Substitutions in a minibinder against a FabA-like domain protein

The target is a FabA-like domain protein from Paenibacillus, possibly one domain of it: MLLRLGGMHDSKMIEIRERSALVNMLPHQPPFRFVDHVTDYAAGKELKASFYPEPLREVLGDQQHPPASVLIEGLAQTAVIFVQLETDPLQPHEIPLLGKVEASIDGRVDWNAVISYKVTPIRLGRSQAALHGEVWANGERAICATLYVAISGREEKGVIA

The starting minibinder is: MSAEEILKIDKKKLKEYMEEIMAWYAGLKDEELKKEIFEIIEKLFRYAERQMEEIMRRVERRQ

All structures and effects here are computed predictions of the binding interface, not measurements.

1. Are the binder substitutions Asp10Glu and Lys29Ser neutral for binding? No, they are predicted to be beneficial. Position 10, in the first helix, has no steady target contact either way. In the loop between the helices, Ser29 keeps the backbone-to-backbone hydrogen bond with the target's Gly99 and adds another to that backbone. Its short hydroxyl side chain may help anchor the loop. This mutant becomes the working design.

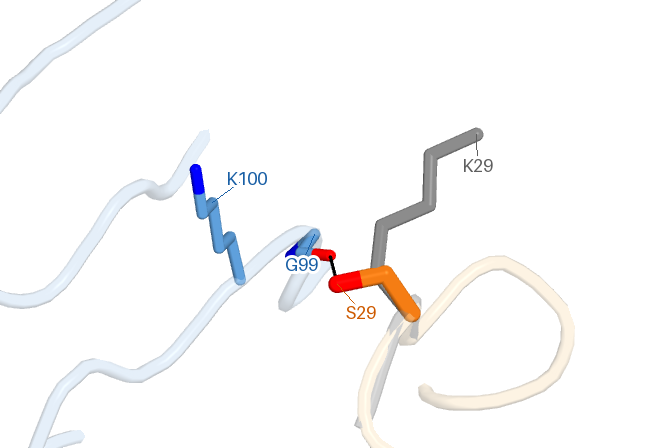
Lys29Ser beside the target's Gly99 and Lys100, with the old side chain gray, the new one orange and target residues blue. Dashes in these pictures mark polar contacts in a single prediction; a bond that most other predictions lack is treated as absent in the text.

2. How do Trp24Lys, Gly27Thr and Ser29Gln affect binding strength? Predicted strength falls sharply. In the first helix, Lys24 keeps tryptophan's contacts with the target's Pro27, His28 and Pro96 but loses Ile95, and its charge may suit this largely nonpolar patch poorly. In the loop, Thr27 only grazes the target, while Gln29 reaches the target's Lys100 but gives up serine's extra hydrogen bond.

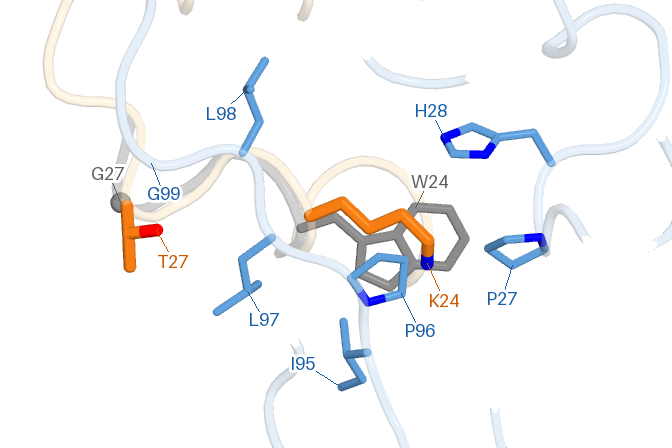
Trp24Lys and Gly27Thr near the target's Pro27, His28 and Ile95 through Gly99.

3. Is the mutant with Glu20Phe, Ile37Val and Leu44Ile an improvement or a regression on the working design? A predicted regression. Phe20 trades a salt bridge with the target's Arg154 for packing against Pro27, His28 and Pro96. In the second helix, Val37 makes as little contact as isoleucine did, and Ile44 adds the target's Leu56. The binder's Tyr17 also loses its hydrogen bonds to the target backbone. The new packing may not repay the lost polar contacts.

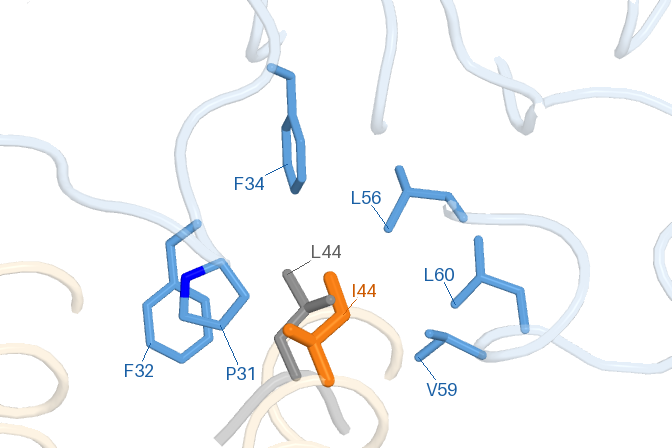
Leu44Ile among the target's Pro31, Phe32, Phe34, Leu56, Val59 and Leu60.

4. Is the mutant with Trp24Thr and Tyr25Ile likely to gain or lose affinity? It is predicted to gain. Thr24 lets go of the target's Pro27 and His28 but keeps Ile95, Pro96 and the backbone hydrogen bond with Leu98. Ile25 retains only Leu98, shedding tyrosine's hydrogen bonds to His28 and Glu73. Meanwhile the binder's Met18 reaches the target's Phe32, and Ile21 reaches His28, so removing the bulky rings may let the first helix settle better. Both substitutions are carried forward.

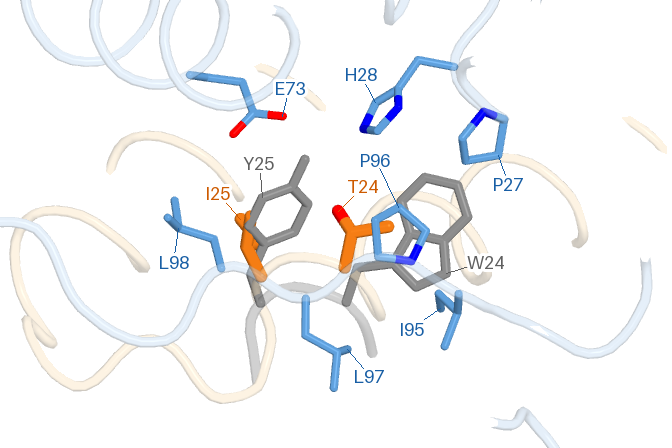
Trp24Thr and Tyr25Ile with the target's Pro27, His28, Glu73 and Ile95 through Leu98.

5. Do Leu33Tyr and Phe45Trp leave binding unchanged? No, the prediction is that they weaken it. Early in the second helix, Leu33 rests against the target's Ser69, Ile72 and Val101. Tyrosine exchanges Val101 for Leu98 and hydrogen-bonds to Glu73, while Trp45 meets the target's Phe32 as phenylalanine did. Leucine's nonpolar fit may be worth more than the added hydrogen bonding.

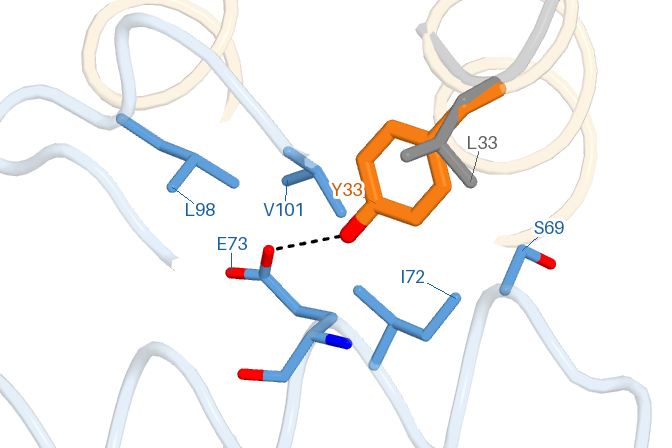
Leu33Tyr with the target's Ser69, Ile72, Glu73, Leu98 and Val101.

6. What is the impact of Thr24Ser and Ile37Arg? Predicted binding drops steeply, and no reliable bound arrangement emerges, so any explanation rests on the old contacts. Serine lacks the methyl group that may help Thr24 pack against the target's Ile95 and Pro96. Arginine puts a long, charged side chain where Ile37 sat against the target's Ser69. Either could be responsible.

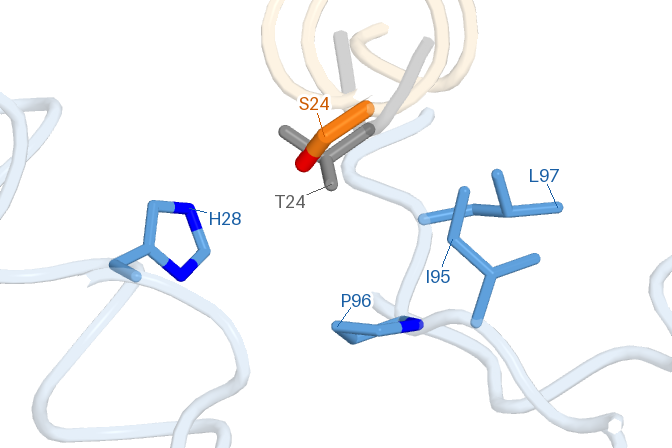
Thr24Ser laid onto the working design's pose, near the target's His28, Ile95, Pro96 and Leu97.

7. Do Tyr17Val and Leu44Tyr move the working design forward or back? Far back, by prediction, with no dependable model of the complex. Valine cannot reproduce Tyr17's side-chain hydrogen bonds to the backbone of the target's Pro27 and Gln29, and offers less surface to Phe32. Leu44 sits among the target's Pro31, Phe32, Phe34 and Val59, where tyrosine may be too large.

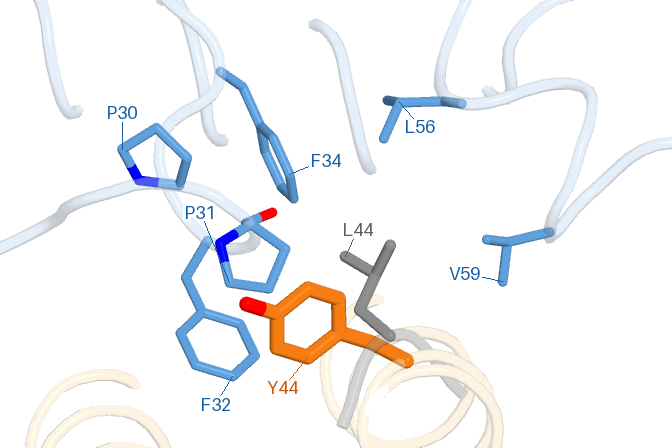
Leu44Tyr laid onto the working design's pose, among the target's Pro30, Pro31, Phe32, Phe34, Leu56 and Val59.

8. Should Glu36Asp and Ile40Ala raise or lower affinity? Probably neither, as predicted affinity holds. Either acid at position 36 only brushes the target's Ser69. Ala40 keeps the target's Leu60 but loses Pro67 and Val70, which suggests that this part of the second helix can spare some packing. The working design stays as it is.

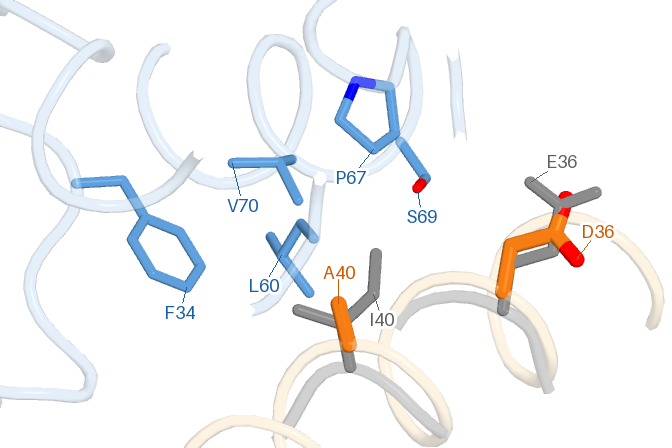
Ile40Ala and Glu36Asp with the target's Phe34, Leu60, Pro67, Ser69 and Val70.

9. Is the combination of Leu14Asn and Ile41Leu neutral? Yes, it is predicted to be about neutral. Asn14 largely gives up leucine's packing on the target's Phe32, and Leu41 shifts from Phe32 to Phe34. The binder's Tyr17 loses its hydrogen bonds, while Glu20 forms a salt bridge with the target's Arg154. Gains and losses may cancel, and neither substitution is kept.

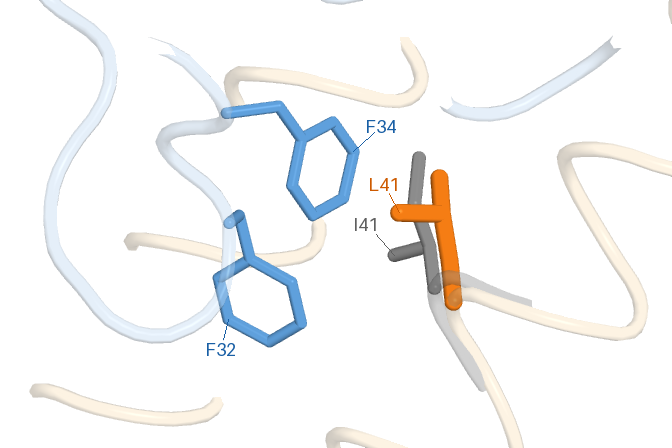
Ile41Leu beside the target's Phe32 and Phe34.

10. What do Glu20Ala and Leu44Glu do to binding strength? It is predicted to decrease greatly, and the binder cannot be placed with confidence. In the working design, Glu20 merely skims the target's Ile95, whereas Leu44 lies in the hydrophobic patch around Phe32 and Phe34. Burying a carboxylate there would be costly, making Leu44Glu the likelier cause, though it is not tested alone.

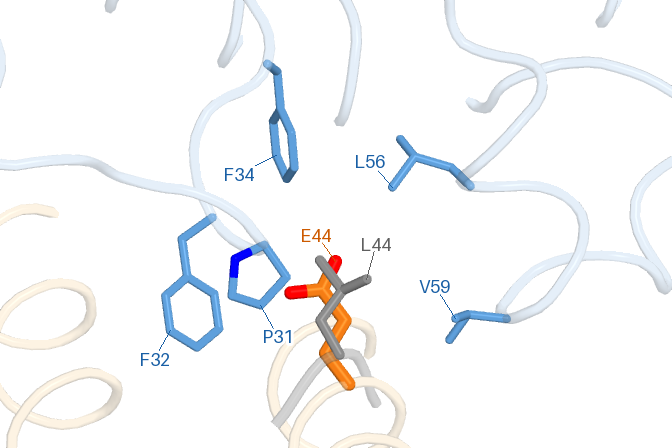
Leu44Glu laid onto the working design's pose, among the target's Pro31, Phe32, Phe34, Leu56 and Val59.

11. Is the mutant with Leu33His, Glu36Leu and Phe45Arg better or worse than the working design? Much worse in the prediction. His33 keeps the target's Ser69 and Ile72 but, like tyrosine earlier, misses Val101. Leu36 remains peripheral, and Arg45 scarcely reaches the target's Phe32, against which phenylalanine packed. Replacing these nonpolar contacts with polar side chains plausibly explains the loss.

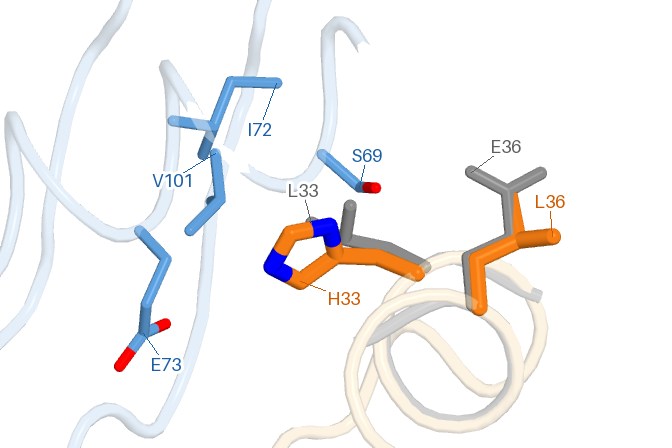
Leu33His and Glu36Leu with the target's Ser69, Ile72, Glu73 and Val101.

12. Are Thr24Arg, Ile40Val and Phe45Ser likely to gain or lose affinity? A large loss is predicted. Arg24 adds contacts with the target's Pro27 and Leu97, but Val40 loses Pro67 and Ser45 all but leaves Phe32. The binder's Met18 and Ile21 lose packing too, and Ser29 loses its backbone-to-backbone bond with the target's Gly99. As with lysine, a long, charged residue at 24 may unsettle the fit.

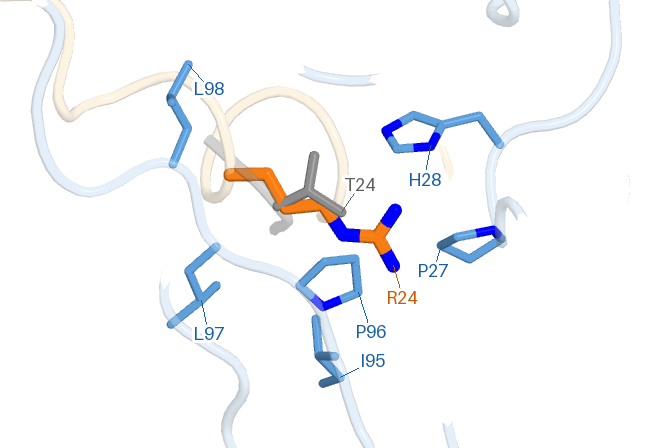
Thr24Arg with the target's Pro27, His28 and Ile95 through Leu98.

13. Are Glu36Asp, Ile37Met and Leu44Val neutral together? No, they are computed to help. Asp36 stays peripheral. The longer, flexible Met37 moves from the target's Ser69 to Ile72 and Glu73, while the smaller Val44 keeps Pro31 and Phe32 but releases Phe34 and Val59. The binder's Tyr17 loses its hydrogen bonds, but Leu14 gains the target's Pro31, and Glu20 gains Pro27 and the Arg154 salt bridge. The helices may be seated more favorably, though no single substitution can be credited. This becomes the working design.

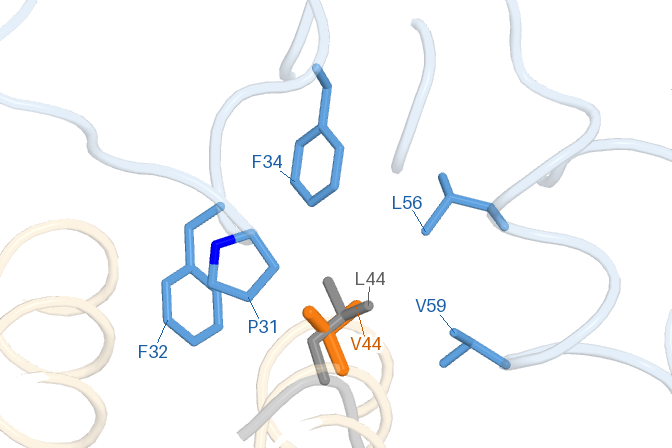
Leu44Val with the target's Pro31, Phe32, Phe34, Leu56 and Val59.

14. How does binding respond to Ile21Asn, Ala23Lys and Gly27Arg? It is predicted to weaken severely, with no trustworthy pose to inspect. Ile21 packs against the target's His28, Phe32 and Glu73, and a polar amide probably fills that space poorly. Ala23 and Gly27 lie just off the target's strand from Ile95 to Gly99, where long, charged replacements could also interfere.

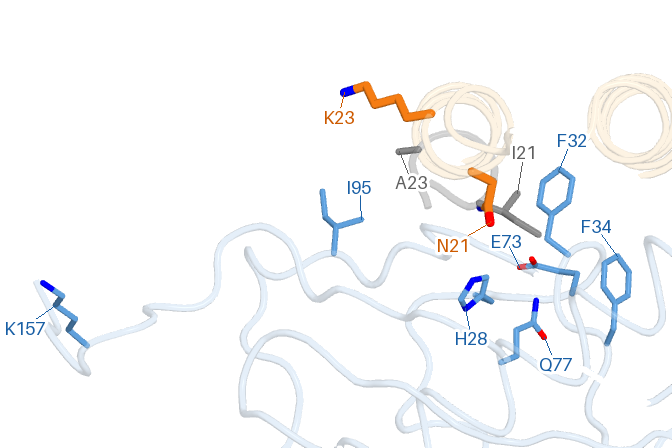
Ile21Asn and Ala23Lys near the target's His28, Phe32, Phe34, Glu73, Gln77 and Ile95.

15. Do Ile41Met, Phe45Tyr and Ala48Ile amount to an improvement or a regression? A large predicted regression. Met41 leaves the target's Phe32 for Phe34 and Glu73, Tyr45 stays on Phe32, and Ile48 packs against Pro31 and Phe32, where alanine had little contact. However, the binder's Glu20 loses Pro27 and its salt bridge, and Ile21 loses Glu73. Extra bulk on the second helix may displace the first.

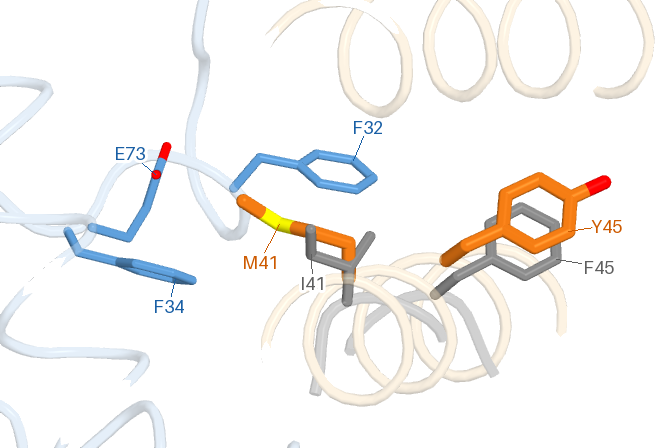
Ile41Met and Phe45Tyr with the target's Phe32, Phe34 and Glu73.

16. Would Glu20Gln, Ile21Gln and Phe45Leu be expected to raise or lower affinity? They are expected to lower it greatly. Uncharged Gln20 loses the target's Arg154 and Pro27, Gln21 keeps His28 and Phe32 but loses Glu73, and Leu45 has no steady contact. The binder's Leu14 and Met18 also come away from the target's Phe32, suggesting that the hydrophobic cluster around that ring loosens.

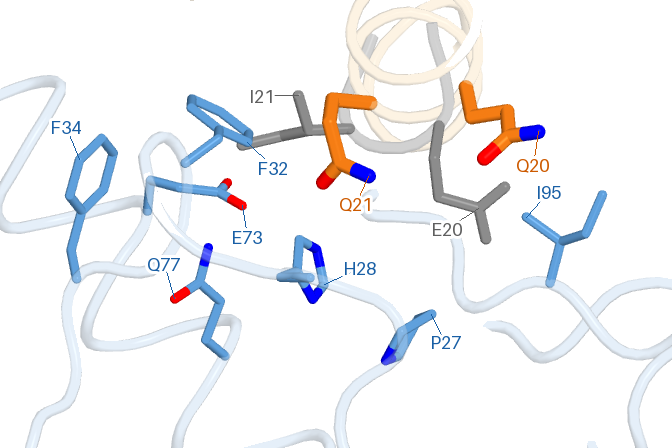
Ile21Gln and Glu20Gln near the target's Pro27, His28, Phe32, Phe34, Glu73, Gln77 and Ile95.

17. Are Ser29Asp and Lys43Asn neutral for binding? No, they are predicted to be detrimental. Like glutamine earlier, Asp29 touches the target's Lys100 but lacks serine's extra hydrogen bond to Gly99. The shorter Asn43 loses most of lysine's packing on the target's Leu60. The binder's Tyr17 regains its hydrogen bonds as Glu20 loses its salt bridge, and the gain apparently does not cover the losses.

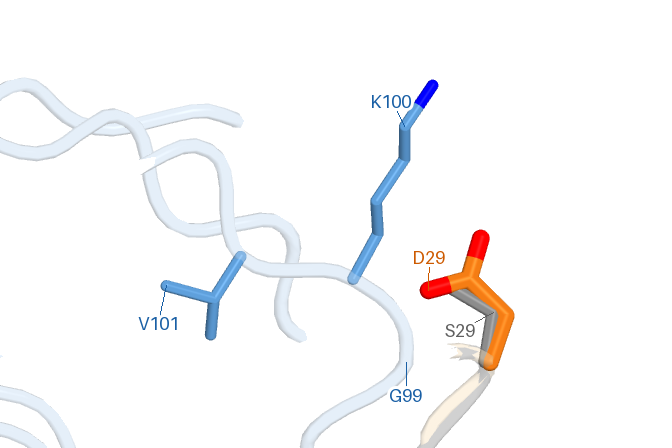
Ser29Asp beside the target's Gly99, Lys100 and Val101.

18. What effect do Met18Leu, Leu28Phe and Tyr47Trp have on binding strength? It is predicted to fall a long way, and no convincing complex forms. Met18 packs on the target's Phe32, the loop's Leu28 on Leu98 and Lys100, and Tyr47 on Glu58 and Val59. A branched residue at 18 or larger rings at 28 and 47 may not fit, but their effects cannot be separated.

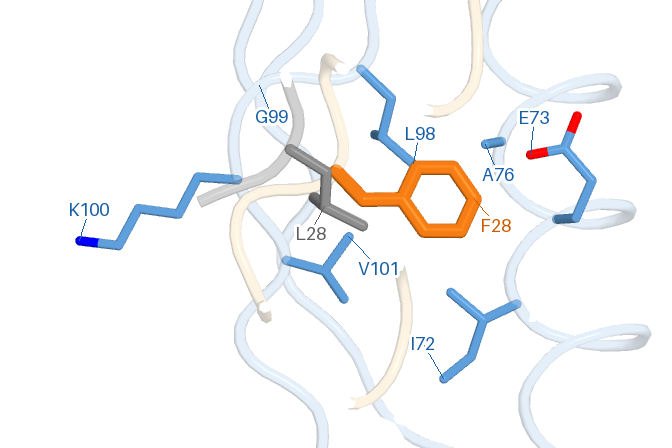
Leu28Phe laid onto the working design's pose, near the target's Ile72, Glu73, Ala76 and Leu98 through Val101.

The best design overall is mutant 13, which carries Asp10Glu, Trp24Thr, Tyr25Ile, Lys29Ser, Glu36Asp, Ile37Met and Leu44Val. It has a confidently modelled interface and is predicted to bind far better than the starting minibinder: MSAEEILKIEKKKLKEYMEEIMATIAGLSDEELKKDMFEIIEKVFRYAERQMEEIMRRVERRQ

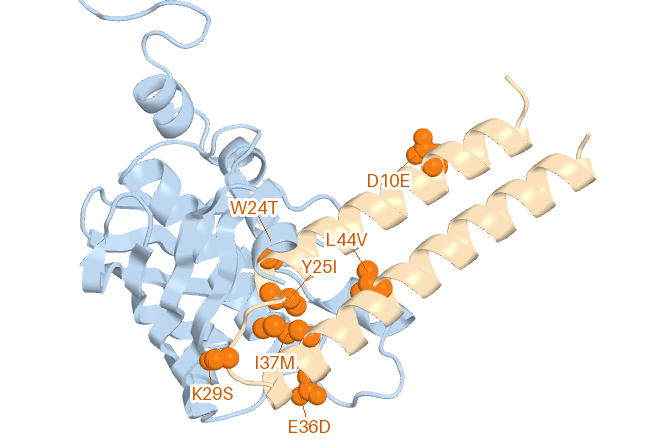
The final complex, with the target pale blue, the binder pale orange and side chains that differ from the start as orange spheres.

What does this target want from a binder? The predictions favor a close-fitting hydrophobic cluster around the target's Phe32, supplied by the binder's Leu14, Tyr17, Met18, Ile21, Ile41, Val44 and Phe45. Along the target's strand from Ile95 to Val101, they favor compact Thr24 and Ile25 over large rings, leucines at 28 and 33, and serine at 29, with hydrogen bonds to the backbone of Leu98 and Gly99. The binder's Met37 covers the target's Ile72 and Glu73, and Glu20 can pair with Arg154. Binder positions 14, 36 and 40 appear more forgiving.

Since substitutions always come in groups, the cautions are inferences. The predictions disfavor polar residues at binder position 21, charges at 24, 37 and 44, rings at 33, replacing Phe45, and added bulk near the target's Pro31 and Phe32. Overall, they favor side chains that let both helices sit well over those that simply add contacts of their own.